# Minibinder design against methylated-DNA--[protein]-cysteine S-methyltransferase

The target is methylated-DNA--[protein]-cysteine S-methyltransferase from Pseudomonadota.

Target sequence: MVSLIAEKFTTFETALGRCAIAWNDAGIACLQLPAEDGGDIRRWRHRRVPGAVEEMPPPEVSTVMDAAVRYFRGEAIDFTGVAVDLRGQSDFFVRVYTALRTVAYGRTTTYGTLAAELGAGPEAARDVGAAMATNPVPLIIPCHRVLAAGGKIGGFSAPGGATTKVKMLHLEGVQTLVKAPDAPSPQGTFGF

Starting binder sequence: SLEKIKKLYLEYLDDIGENAHEKYYKLDQNDDNDEEEKKAIDEEYERKYKEIEKKYAELLKEQ

Structure prediction before any mutation:
Amino acid sequence: MVSLIAEKFTTFETALGRCAIAWNDAGIACLQLPAEDGGDIRRWRHRRVPGAVEEMPPPEVSTVMDAAVRYFRGEAIDFTGVAVDLRGQSDFFVRVYTALRTVAYGRTTTYGTLAAELGAGPEAARDVGAAMATNPVPLIIPCHRVLAAGGKIGGFSAPGGATTKVKMLHLEGVQTLVKAPDAPSPQGTFGF
Amino acid sequence: SLEKIKKLYLEYLDDIGENAHEKYYKLDQNDDNDEEEKKAIDEEYERKYKEIEKKYAELLKEQ
């Protein structure tokens, strides 16, 4: 994991629950979505933004927080203009996040489709999955829009993860399946 | 058919991505995770890459 360098953070309330946002001079560095179990801001701060201090957000961060509040009320929000600090990410992860940010509100992609766009093959697919797992700025980098085969929900594996992903996709007008009923097993074709 | 083979391969890539998402997320959330466990997961996927690419190439030649 690449460490995140954030200088400041704050928390704010949304219809989904309490979120945390962290930033530095380059932009948003981290966003924490609420977990169903209430989440632990102290644990998140220690793990993701060690050394950050709670501060009043500057106008550009306040604008992002307000947009997130409106998003969780059901408004279509375009986060592509939000400055995000990805300096600590590998070159490949930056490419993944950049490509993913082009997936608009109400649209989706899959792990494999995204991998094919960026490098094709199993290594790229593994790295797309890893990038989703460690996405520092969910919502703004819309990892919830990445589905598994046959429209299955896929990963978002925090406490409340799959539930939160389904809620966000529902807000965006996207229907998902827990499991595609007739999806073929790729394991039989490719020897795993 | 070529289109059927490509579709199955894409679905396999979807499964790899989903599985990796779950494994790396669990590792990331564990305060006790270590670099050895991450390295072992990385190495397992590296071994699998050669097998998958070889199989895909074989299926394409049969077209």

Every structure and every effect on binding described here comes from computation, not experiment.

Step 1. If you make p.Tyr9Phe + p.His21Phe + p.Gln29Asn in the starting binder, which is the initial baseline, predicted binding goes down. Binder Phe21 fills the same site as His21 but cannot keep its hydrogen bond to target Tyr111. That is a plausible cause, though binder residue 9 also loses contact with target Phe190. Binder Asn29 keeps the backbone hydrogen bond to target Arg43. The mutations are dropped.

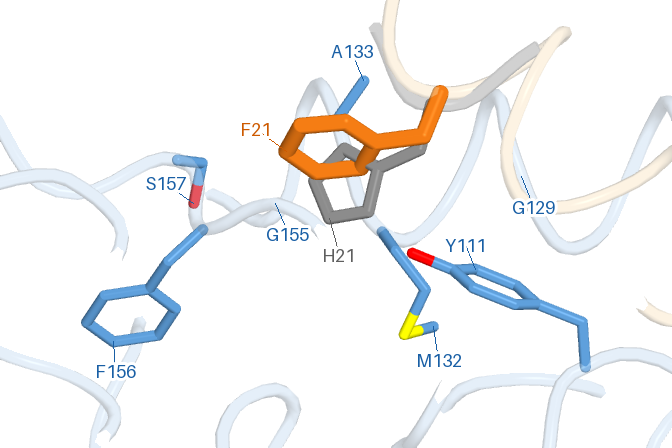
Binder p.His21Phe, with the old side chain gray and the new one orange, among target residues in blue, including Tyr111, Met132 and Phe156. In every panel, a dashed line is a polar contact in that particular model; some don't hold up in repeat predictions, and the text doesn't count them.

Step 2. The set p.Leu10Lys + p.Glu11Ala + p.Gln29Met is evaluated for its effect on binding, and the computed call is neutral. Binder residue 10 trades packing against target Gly112 for hydrogen bonds to Thr110 and Thr113, while binder Ala11 settles against target Pro186. The new bonds may only repay the cost of displacing water. The baseline stands.

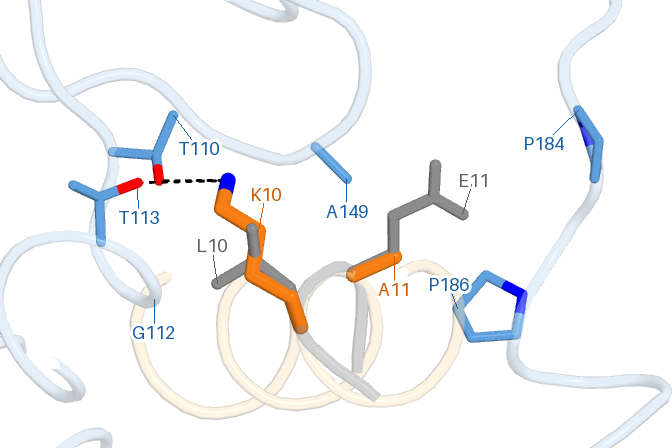
Binder p.Leu10Lys + p.Glu11Ala with target Thr110, Gly112, Thr113 and Pro186.

Step 3. Due to p.Leu10Glu + p.Tyr12Phe + p.His21Phe, the modelled interaction is undermined. Binder Phe12 reaches more of the target's C-terminal tail, but binder Glu10 leaves target Gly112, and the hydrogen bond to target Tyr111 disappears again. As in step 1, binder Tyr25 also loses its bond to the backbone of target Ala158. The shared p.His21Phe is the likely liability, although it is not isolated. Nothing is kept.

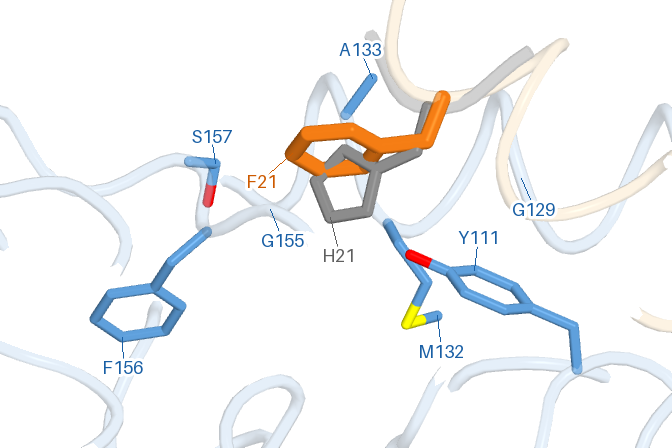
Binder p.His21Phe with target Tyr111, Gly129, Met132 and Ser157.

Step 4. The p.Glu46Lys variant shows unchanged predicted binding. Binder Glu46, on helix 2, only grazes target Arg126, and lysine makes no lasting contact, so the position seems too peripheral for its charge to matter. The baseline stays.

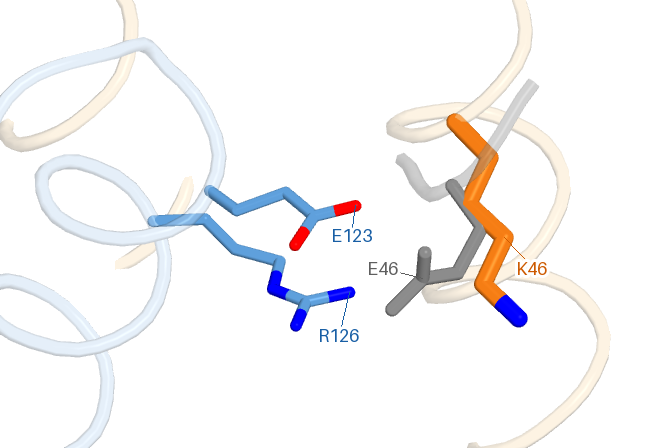
Binder p.Glu46Lys with target Glu123 and Arg126.

Step 5. Predicted binding strength for the p.Glu11Met + p.Asp14Leu + p.Lys38Met variant is far lower than for the baseline. The binder can no longer be placed reliably, so its new contacts are unknown. Of the three original residues, only Asp14 is firmly engaged, hydrogen bonding to target Thr110 and the backbone of target Gly112. Leucine can form neither bond, making it the main suspect. The set is discarded.

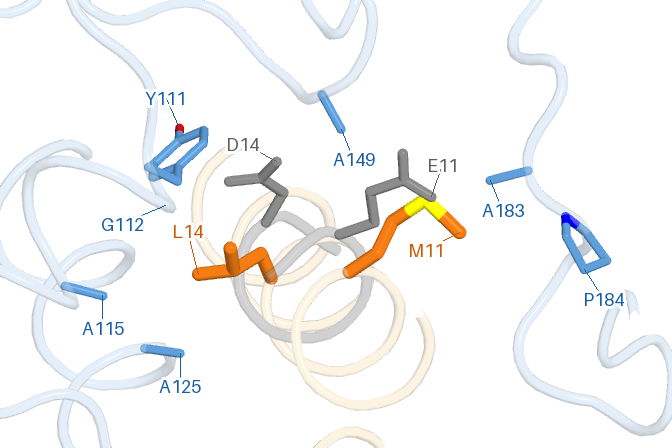
Binder p.Glu11Met + p.Asp14Leu with target Tyr111, Gly112, Ala149 and Pro184.

Step 6. Against the target, p.Asp15Asn makes for an unchanged binder in the prediction. Both side chains merely brush target Ala149 and Pro186, which suggests that this helix 1 charge contributes little. The baseline keeps Asp15.

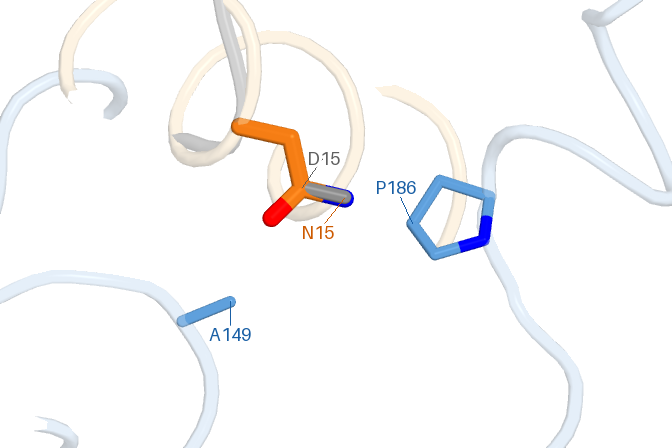
Binder p.Asp15Asn with target Ala149 and Pro186.

Step 7. If you make p.Glu46Ala, predicted binding stays put. Shortening the side chain removes a glancing contact with target Arg126, further evidence that binder Glu46 is dispensable. The mutation is not adopted.

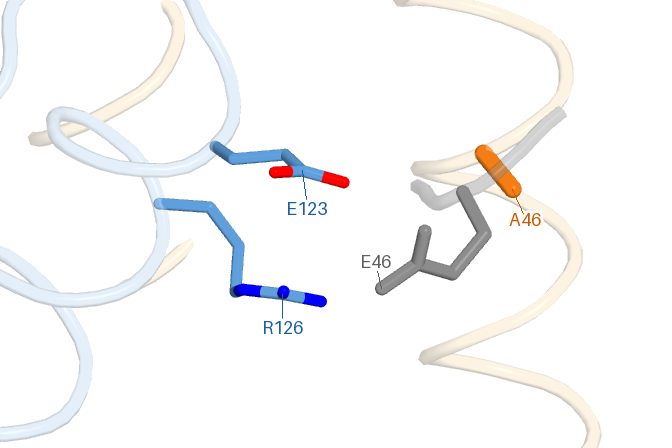
Binder p.Glu46Ala with target Glu123 and Arg126.

Step 8. The set p.Tyr12Ile + p.Asp14Phe + p.Asp15Ser is evaluated, and the computed call on binding is strongly unfavorable. Binder Phe14 lies against target Tyr111, Gly112, Ala115 and Ala125, but both of the aspartate's hydrogen bonds are gone and the binder shifts position. Together with step 5, this suggests that hydrophobic bulk cannot replace those bonds, although the accompanying mutations may contribute. The baseline stands.

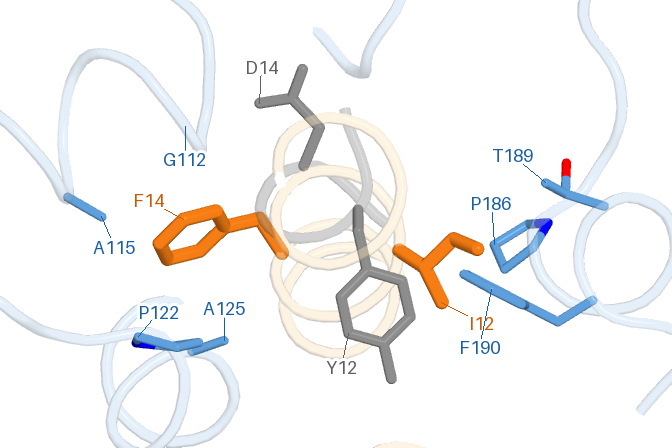
Binder p.Tyr12Ile + p.Asp14Phe with target Gly112, Ala115, Ala125, Thr189 and Phe190.

Step 9. With p.Asp42Glu + p.Glu46Ala + p.Tyr56Leu, the predicted strength of the interaction is undisturbed. Binder residue 42 loses its salt bridge to target Arg126, and binder residue 56 lets go of target Phe190. Neither helix 2 contact appears essential. The set is not carried forward.

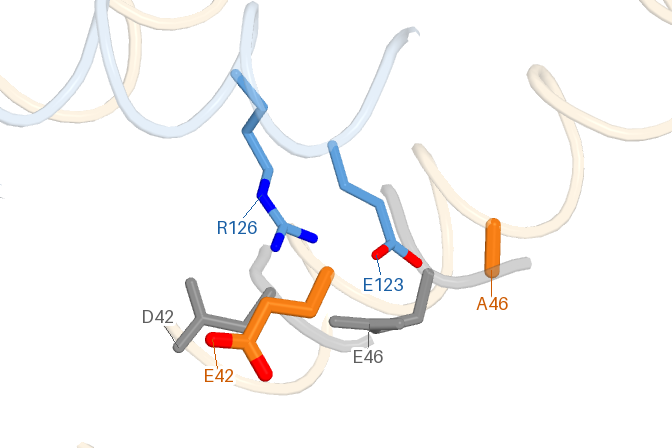
Binder p.Asp42Glu + p.Glu46Ala with target Glu123 and Arg126.

Step 10. The p.Leu8Phe + p.Gly17Leu + p.Ala20Gly variant shows greatly reduced predicted binding. Binder Leu17 presses on target Tyr111 and Ala125, which glycine only skims. The binder moves, and its Leu13 loses target Gly121, Pro122 and Ala125, as though the added bulk wedges helix 1 away. Binder residues 8 and 20 also lose their contacts, so the cause may be shared. The set is dropped.

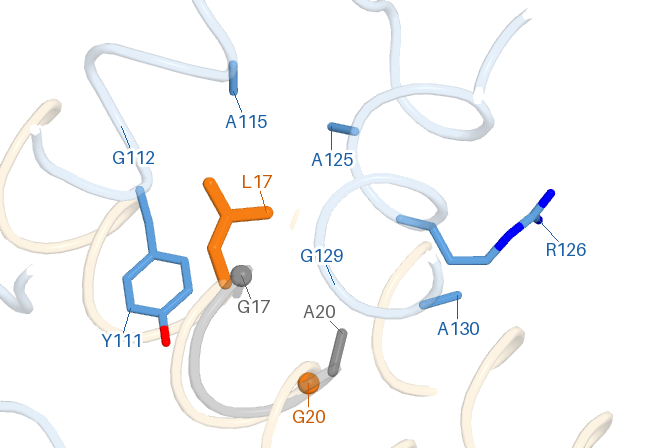
Binder p.Gly17Leu + p.Ala20Gly with target Tyr111, Ala125, Arg126 and Gly129.

Step 11. Computed binding strength for the p.Lys55Asn variant seems level with the baseline. Binder Asn55 stays against target Phe190 and adds a hydrogen bond to its backbone, perhaps of little value because the target's tail is mobile. The baseline keeps Lys55.

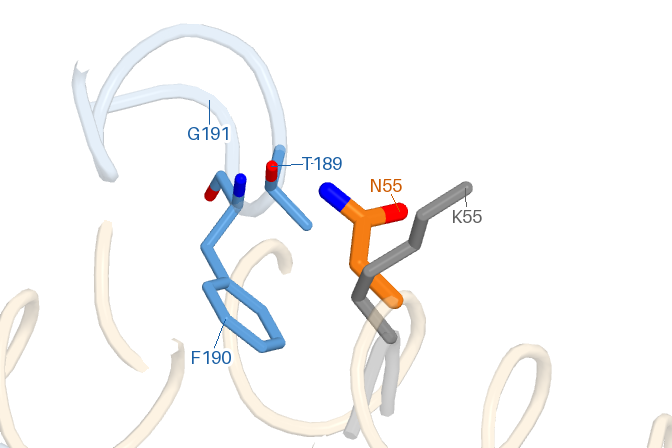
Binder p.Lys55Asn with target Thr189, Phe190 and Gly191.

Step 12. Against the target, p.Gly17Val makes for a worse predicted binder. Valine contacts target Tyr111, Ala125 and Val128, but binder Leu13 loses target Gly121 and Ala125, and binder Asp14 exchanges its bond to target Thr110 for bonds to the target backbone. This single mutation supports the inference from step 10 that glycine lets helix 1 sit close. Binder Gly17 stays.

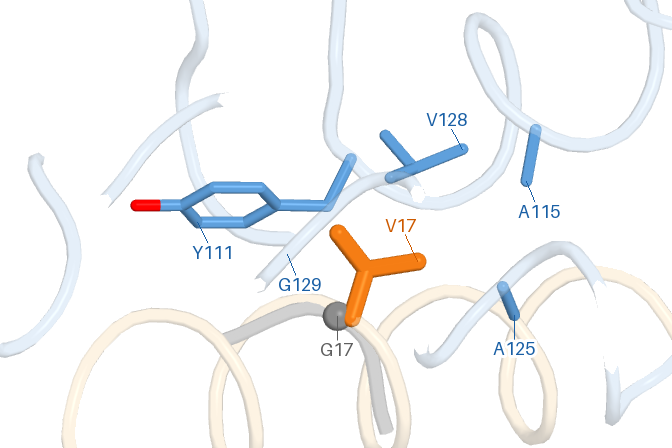
Binder p.Gly17Val with target Tyr111, Ala125 and Val128.

Step 13. If you make p.Asp28Glu + p.Tyr45Phe, predicted binding goes up. Binder Glu28 keeps the hydrogen bond from its backbone to target Arg47 and the contact with target Thr134, but lacks the salt bridge to target Arg48. Binder Phe45 rests on target Arg126 as tyrosine does, and binder Asp14 gains contact with target Ala148. These contacts do not clearly explain the gain. Both mutations enter the baseline.

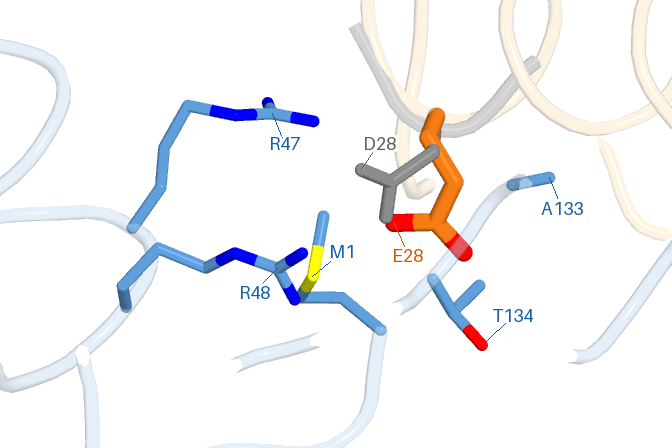
Binder p.Asp28Glu with target Arg47, Arg48 and Thr134.

Step 14. The mutation p.Tyr49Glu is evaluated, and the computed call on binding is favorable. Binder residue 49, on helix 2, still touches target Pro122 and Glu123, but its packing against target Arg126 becomes a salt bridge. Binder Asp42 meanwhile trades its own salt bridge to that arginine for a backbone hydrogen bond. Position 49 may be the better place from which to pair the charge. Glu49 joins the baseline.

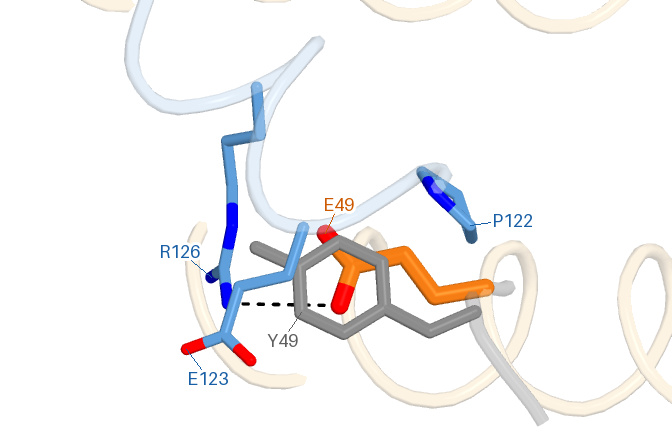
Binder p.Tyr49Glu with target Pro122, Glu123 and Arg126.

Step 15. Due to p.Leu10Ile + p.Tyr24Val + p.Lys54Glu, the modelled interaction is reinforced. Binder Val24 sits on target Ala130 and Ala133, whereas tyrosine contacts target Arg126 and Ala130. Binder Ile10 retains target Gly112, which binder Leu13 now reaches too, and binder Glu54 makes no stable contact. A compact side chain may suit the target's alanine patch, but no mutation can be credited alone. All three are kept, despite a lost salt bridge between binder Glu18 and target Lys152.

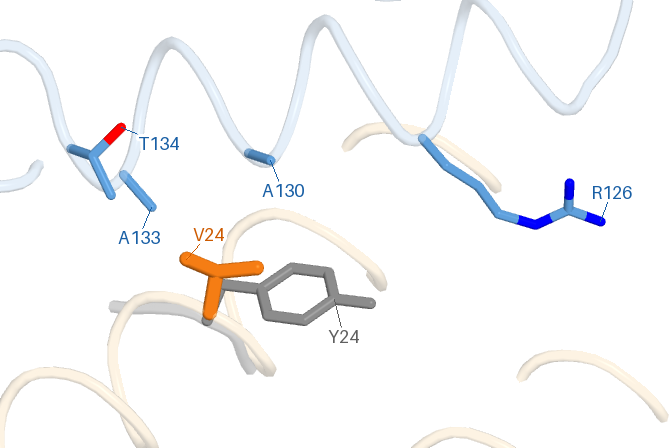
Binder p.Tyr24Val with target Arg126, Ala130 and Ala133.

Step 16. The p.Ile10Leu + p.Glu28Asp + p.Asp31Glu variant shows essentially unchanged predicted binding. Binder Leu10 sits more loosely at target Gly112, binder Asp28 trades target Thr134 for a salt bridge to target Arg47, and binder Glu31 preserves the bridges to target Arg43 and Arg47. This basic patch seems to accept either acid. The baseline stands.

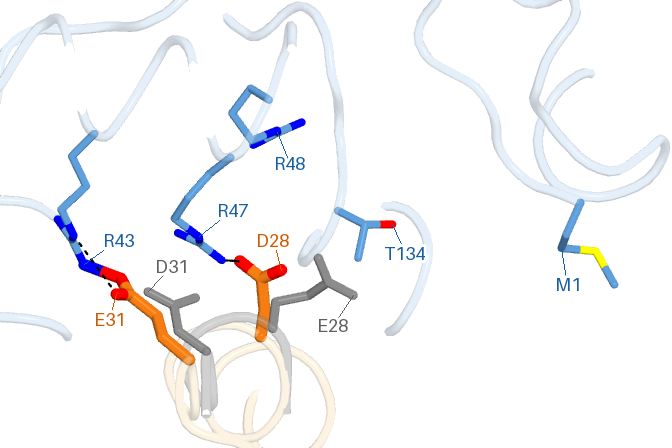
Binder p.Glu28Asp + p.Asp31Glu with target Arg43, Arg47, Arg48 and Thr134.

The best design is the baseline from step 15, carrying p.Leu10Ile + p.Tyr24Val + p.Asp28Glu + p.Tyr45Phe + p.Tyr49Glu + p.Lys54Glu. Its predicted binding is far better than that of the starting binder, and its interface is modelled with confidence.

Final binder sequence: SLEKIKKLYIEYLDDIGENAHEKVYKLEQNDDNDEEEKKAIDEEFERKEKEIEEKYAELLKEQ

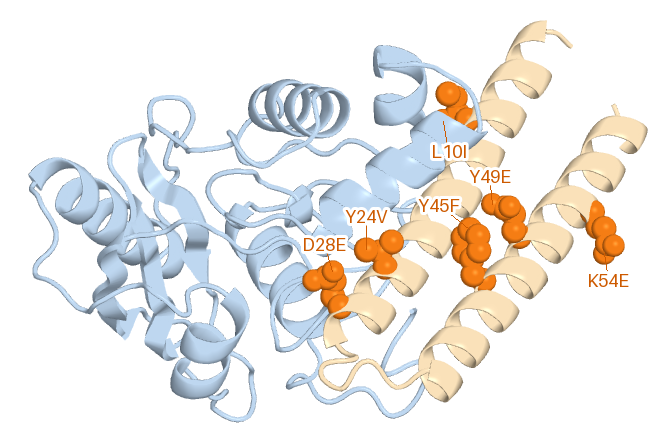
The whole final complex, with the target pale blue, the binder pale orange and side chains that differ from the start as orange spheres.

The predictions favor a binder whose helix 1 lies close against the target. They prefer Asp14 hydrogen bonding to target Thr110 and Gly112, glycine at binder position 17, and His21 hydrogen bonding to target Tyr111. Around these, the best design uses aliphatic side chains: binder Ile10, Leu13 and Ile16 cover target Gly112, Pro122 and Ala125, and binder Val24 meets target Ala130 and Ala133. Acids suit the target's arginines, most clearly binder Glu49 opposite target Arg126, with Asp or Glu at binder positions 28 and 31 near target Arg43 and Arg47.

The predictions disfavor bulk at binder position 17 and, on the evidence of combined mutations, hydrophobic replacements for Asp14 or His21. Changing the charge at binder position 15 or 46, or adding contacts to the target's C-terminal tail, brings no evident predicted gain.